Designing a nanobody against bacterial aspartate 1-decarboxylase

Target sequence: MKLEVLKSKIHKAVVTQADLNYEGSLGIDQDLMDKVGLLPYEKILVSNLNNGERLETYVIPAERGSRSFLLNGSAARLGAVGDRIIIMNFAYFDIEDIKKGHKPTVAVLNEVNEIELLK

Starting nanobody, numbered sequentially along the chain: QVQLQESGGGSVQPGGSLTLSCAASGYTDDNVTLGWFRQAPGKENEGVAAILVVVNMTTYADSVKGRFTISRDNAKDTVYLRMNSLKPEDTAIYYCASLRRFSLKVSNVDYWGQGTQVTVSS

The predicted pose of the binder on its target:
Amino acid sequence: MKLEVLKSKIHKAVVTQADLNYEGSLGIDQDLMDKVGLLPYEKILVSNLNNGERLETYVIPAERGSRSFLLNGSAARLGAVGDRIIIMNFAYFDIEDIKKGHKPTVAVLNEVNEIELLK
Amino acid sequence: QVQLQESGGGSVQPGGSLTLSCAASGYTDDNVTLGWFRQAPGKENEGVAAILVVVNMTTYADSVKGRFTISRDNAKDTVYLRMNSLKPEDTAIYYCASLRRFSLKVSNVDYWGQGTQVTVSS
Repeated sequence: MKLEVLKSKIHKAVVTQADLNYEGSLGIDQDLMDKVGLLPYEKILVSNLNNGERLETYVIPAERGSRSFLLNGSAARLGAVGDRIIIMNFAYFDIEDIKKGHKPTVAVLNEVNEIELLK
Repeated sequence: QVQLQESGGGSVQPGGSLTLSCAASGYTDDNVTLGWFRQAPGKENEGVAAILVVVNMTTYADSVKGRFTISRDNAKDTVYLRMNSLKPEDTAIYYCASLRRFSLKVSNVDYWGQGTQVTVSS
């Protein structure tokens, strides 16, 4: 039996761009994606702390070292530059592996999108 | 249309300091990223520093980190590059730029200033 559980989380990221004229996605600095084990095109749930909006979308890589979080396309309707967002990614794990002690990888960001805590 | 005018260039001795200014006009909101780029003789343009204006978030090239500071005067639509501990390799034409995203990549530049010369020599 496989269960869908949290795999990766980025907490309190600052949105750096919101652009309606691009394809719908969330762009994330690829170095930050690597730190939490988030692969291109994975499905994510995004929660906006500033306005309470939630959306499901997919992640695409942004420039490494940019510290960028880009709300693209229709996602740009759900936030603004400067908003703080939570990114959650879920995956299916075998129940036996979960029972052995699965833990998600969580990055907590500061106000300039640097990792303050990685757990 | 965004217009950018640099000032404050000049000659200094190694270890000296210089502050560049960029008067920016023609943009309509604070979602803009403004930055400084430079071109040394015989080299390609490279990003030096950028600021995402709405949140004052900054980034720097590794070669200038700790020596240069980008800042903004909220009242005057002016962006500054304070350059301390200058080295001969900082000699370049410095350009103010606006970018379509928070980045130091030349490919993300929308508008360029005219450039100002900075020379660091004994």

All structures and binding effects here are computed estimates, which only experiments could confirm.

1. Problem: What do the nanobody mutations F102Y and S103N do in CDR3? Solution: The modelled interface deteriorates. Phe102 originally makes a backbone hydrogen bond to target Ser68, while Ser103 grazes target Glu63. The mutant has no reliable placement, perhaps because the larger, polar side chains fit poorly. The starting design remains the current lead.

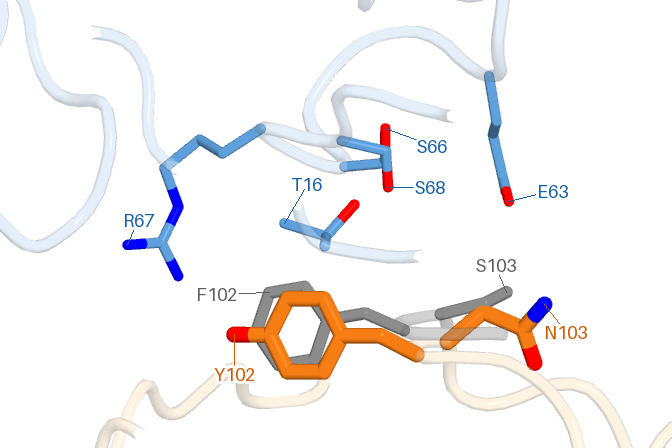
F102Y and S103N near target Glu63 and Ser68, with old side chains gray, new ones orange and target residues blue. Dashes in these pictures mark polar contacts in a single prediction; the text counts only contacts that most of the models share.

2. Problem: How does the current lead respond to L52W in CDR2 and R100H in CDR3? Solution: The pair is predicted to destabilize the complex greatly and is dropped. Leu52 rests against target Thr16 and Val81, and the Arg100 backbone bonds to target Gln17. The mutant's position is uncertain; tryptophan may be too bulky here.

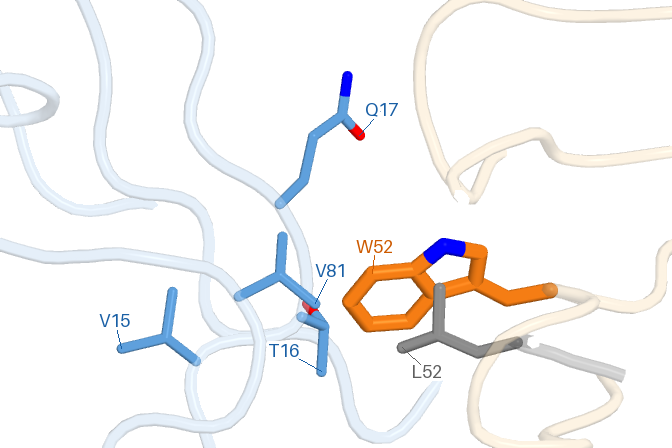
L52W with target Thr16 and Val81.

3. Problem: What follows from M57V in CDR2 and K105L in CDR3? Solution: They are expected to hurt considerably and are discarded. Met57 touches target Thr16 and Val112, and Lys105 lies against target Glu63. No clear binding arrangement remains. Valine shortens the reach and leucine removes a charge complementary to Glu63, so either could be responsible.

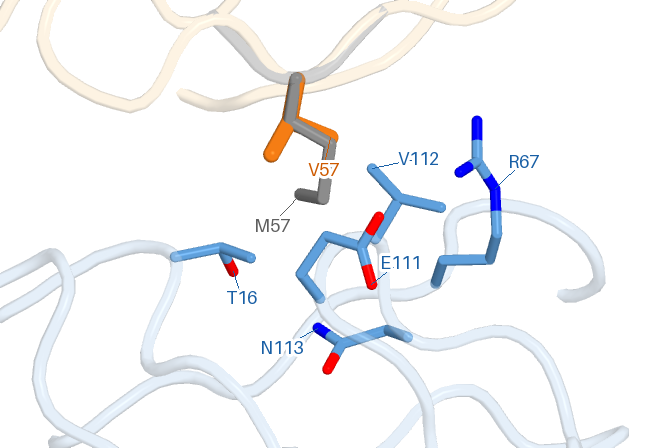
M57V overlaid on the earlier design's pose, with target Thr16 and Val112.

4. Problem: What happens with L52N and F102R? Solution: The modelled interface deteriorates sharply, so the current lead stays. Two hydrophobic side chains become polar, one beside target Thr16 and Val81, the other by target Ser68. The mutant cannot be placed reliably, possibly because burying these groups is costly.

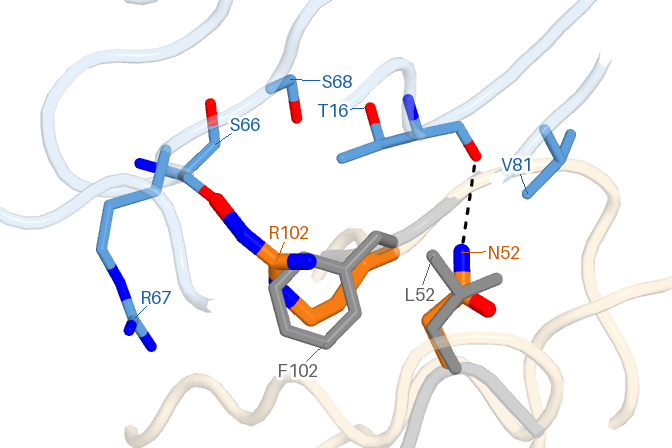
L52N and F102R with target Thr16, Ser68 and Val81.

5. Problem: What is the effect of N31P in CDR1 together with L52T? Solution: A large destabilization of the complex is predicted, and neither is kept. Asn31 and Leu52 both contact target Val81, whereas the mutant's contacts are unresolved. Proline may constrain the loop, and threonine offers less nonpolar surface.

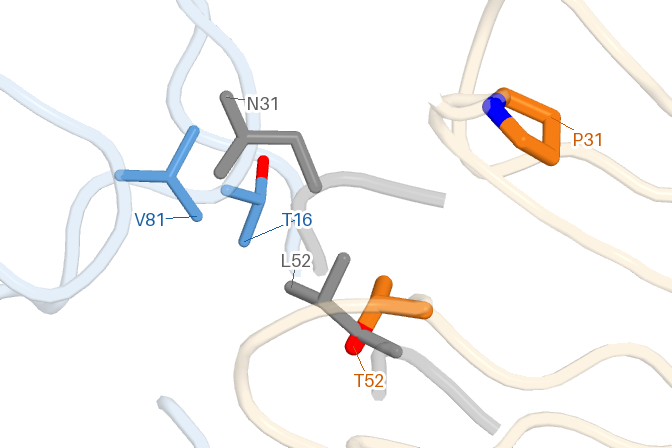
N31P and L52T with target Thr16 and Val81.

6. Problem: How does a mutant with L52F and K105D fare? Solution: This combination is expected to hurt badly and is set aside. Its docking is unclear, but aspartate could repel target Glu63 where lysine suited it, and a rigid ring may not fit leucine's place beside target Thr16 and Val81.

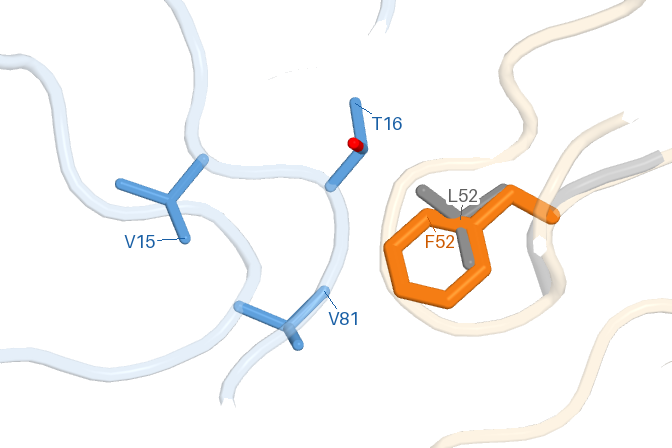
L52F overlaid on the earlier design's pose, with target Thr16 and Val81.

7. Problem: What do V54K in CDR2 and L104R in CDR3 change? Solution: The modelled interface improves, and this mutant becomes the current lead. Lys54 retains valine's contact with target Val81 and adds a hydrogen bond to its backbone, which suits a long chain with a polar tip. Neither residue at nanobody position 104 makes a stable contact, though a contribution from arginine cannot be excluded.

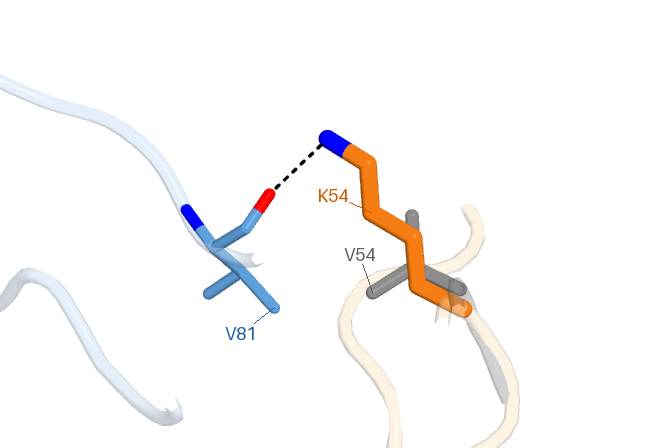
V54K with target Val81.

8. Problem: What comes of adding R100F and S103K? Solution: They are predicted to destabilize the complex severely and are not retained. In the current lead, Arg100 only brushes target Gln17, but Ser103 now hydrogen-bonds to target Glu63. The mutant has no dependable placement. Despite its complementary charge, lysine may be too long to replace that serine.

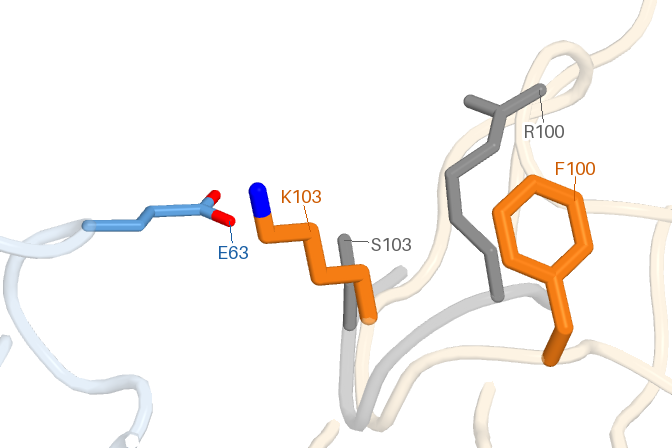
R100F and S103K with target Glu63.

9. Problem: How do L52F and T58A affect CDR2? Solution: The modelled interface deteriorates markedly, leaving the current lead in place. Leu52 meets target Thr16, and the Thr58 backbone bonds to target Arg67; the mutant's contacts are uncertain. Alanine could preserve a backbone bond, so suspicion falls on phenylalanine, without proof.

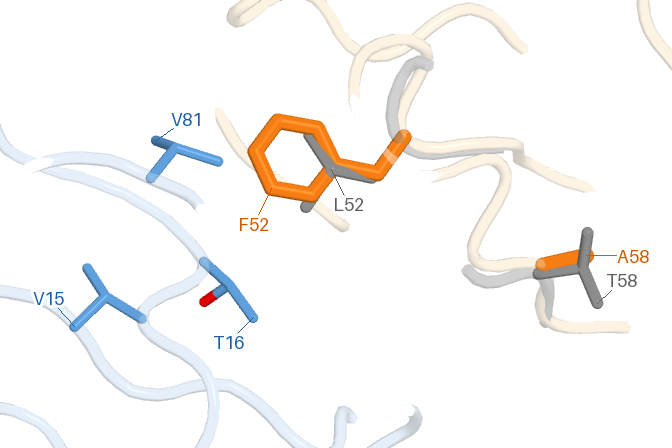
L52F overlaid on the earlier design's pose, with target Thr16 and Val81.

10. Problem: What results from M57I and F102I? Solution: The pair is predicted to stabilize the complex substantially and joins the current lead. Met57 contacts target Val14, Thr16 and Val112; Ile57 keeps both valines and exchanges Thr16 for target Arg67 and Asn113. Its branched shape may suit this partly hydrophobic patch. Ile102, like Phe102, only skims the target around Ser66 and Ser68. Elsewhere, Val55 gains contact with target Val14, while Thr59 meets target Ser66 and bonds to the target Gly65 backbone. Lys54 loses its contacts and Thr58 its bond. CDR2 appears to resettle, and either mutation could drive this.

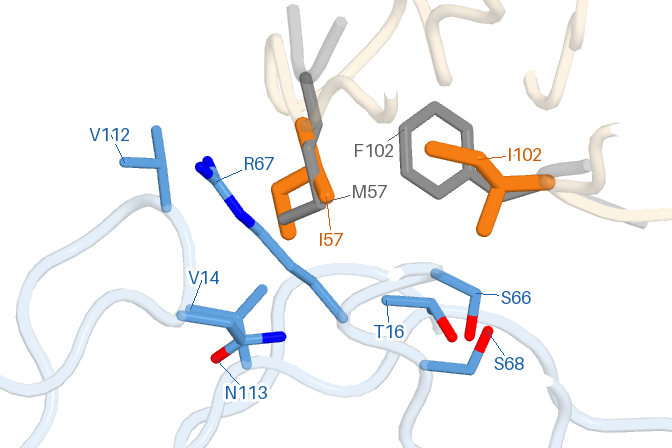
M57I and F102I with target Val14, Ser66, Ser68, Val112 and Asn113.

11. Problem: What about V53L in CDR2 with R100F? Solution: Together they are expected to help, and both enter the current lead. Phe100 preserves arginine's backbone bond to target Gln17 and adds packing against Gln17 and target Tyr22, a natural partner for an aromatic ring. Nanobody position 53 has no stable contact before or after. Lys54 returns to target Val81 as Asn31 leaves it. Mutant 8 also carried R100F, so its result probably reflects S103K or the earlier background.

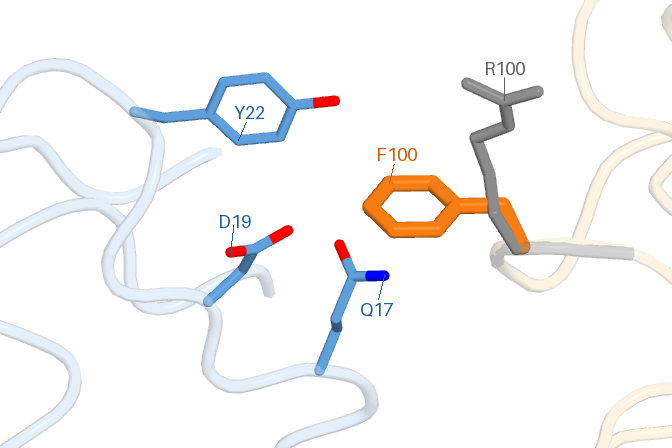
R100F with target Gln17, Asp19 and Tyr22.

12. Problem: How does CDR3 respond to S103T and R104E? Solution: The modelled interface deteriorates greatly, and both are dropped. Ser103 hydrogen-bonds to target Glu63. By now, Arg104 forms a salt bridge and a backbone bond with Glu63, and also bonds to the target Arg64 backbone. The mutant's position is unresolved, plausibly because glutamate turns attraction into repulsion.

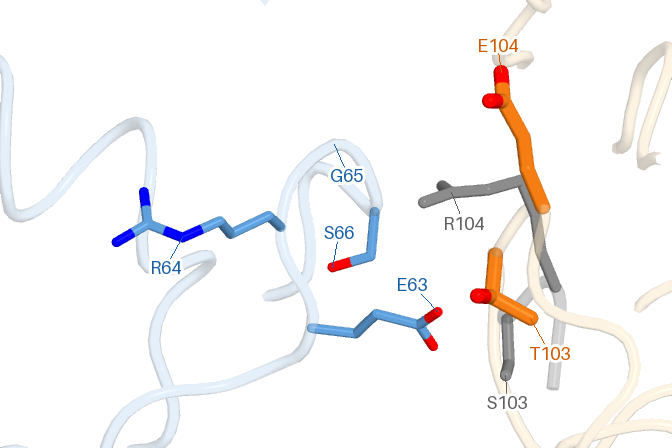
S103T and R104E with target Glu63 and Arg64.

13. Problem: What do V55H and S103R do? Solution: They are expected to hurt a great deal, so the current lead stands. Val55 nestles against target Val14, and Ser103 bonds to target Glu63. No trustworthy arrangement emerges for the mutant; both replacements may be too large.

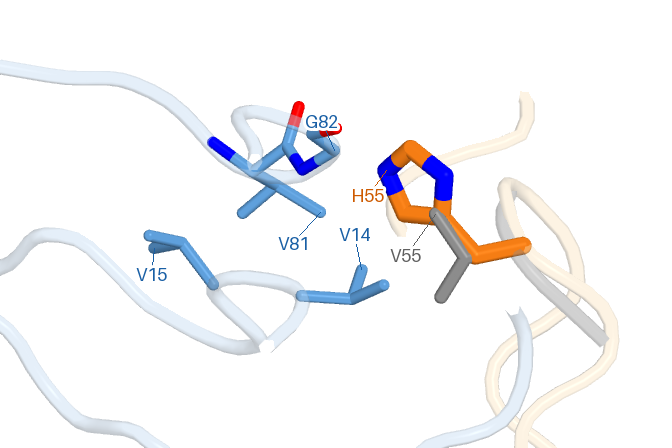
V55H overlaid on the earlier design's pose, with target Val14 and Val81.

14. Problem: What is the result of T59K and R101Q? Solution: Strong destabilization of the complex is predicted, and neither carries forward. Thr59 engages target Gly65 and Ser66, while Arg101 hydrogen-bonds to target Gln17 and Tyr22. The mutant's docking is uncertain. A longer lysine and a shorter glutamine could each misplace a hydrogen-bonding group.

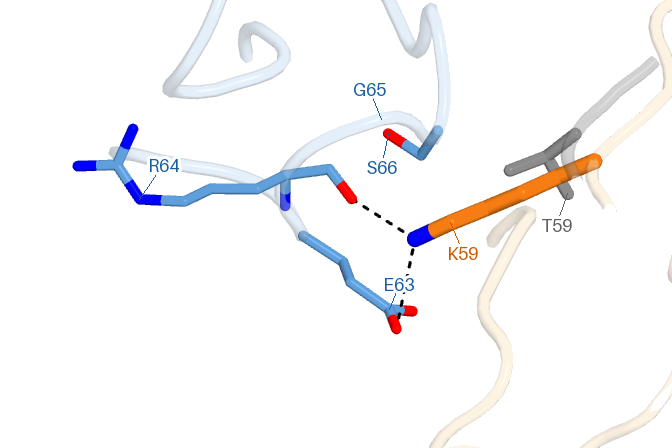
T59K with target Gly65 and Ser66.

15. Problem: How does L52F fare alongside F100T? Solution: The modelled interface deteriorates steeply, and the current lead is retained. The mutant cannot be positioned with confidence. Threonine removes the ring lying against target Gln17 and Tyr22, while phenylalanine may again crowd leucine's site beside target Thr16.

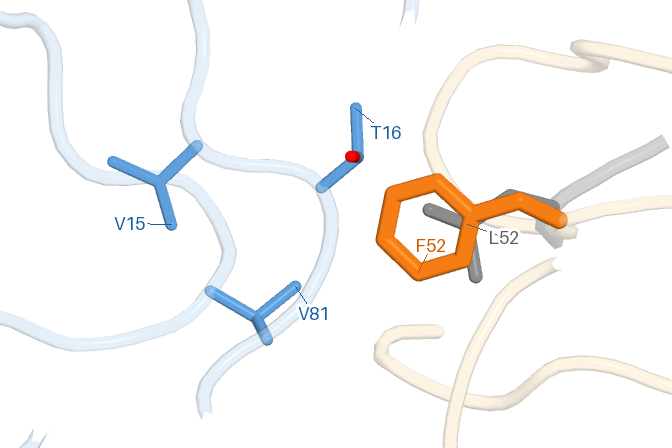
L52F with target Thr16 and Val81.

The best design is mutant 11, carrying V53L, V54K, M57I, R100F, F102I and L104R. Its interface is confidently modelled and greatly improves on the start.

Final sequence: QVQLQESGGGSVQPGGSLTLSCAASGYTDDNVTLGWFRQAPGKENEGVAAILLKVNITTYADSVKGRFTISRDNAKDTVYLRMNSLKPEDTAIYYCASLFRISRKVSNVDYWGQGTQVTVSS

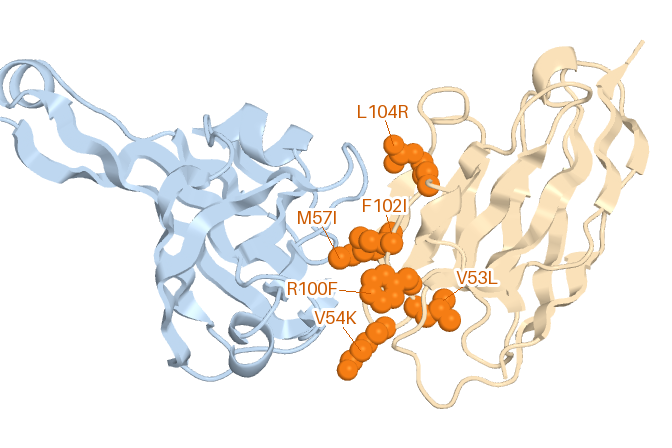
The final complex, with the target pale blue, the nanobody pale orange and changed side chains as orange spheres.

The predictions favor compact hydrophobic residues in CDR2: Leu52 against target Thr16, Val55 against target Val14, and Ile57 by target Val14 and Val112. Lys54 lies against target Val81, and Thr59 supplies a short hydrogen bond donor for the target Gly65 backbone. In CDR3, they favor aromatic Phe100 and hydrogen-bonding Arg101 at target Gln17 and Tyr22, with small, polar Ser103 and positive Arg104 and Lys105 around target Glu63.

The predictions disfavor acidic residues facing Glu63, enlarging Ser103, and replacing Leu52 with aromatic or polar residues. Because every mutant carries two new mutations, these preferences for individual positions remain inferences.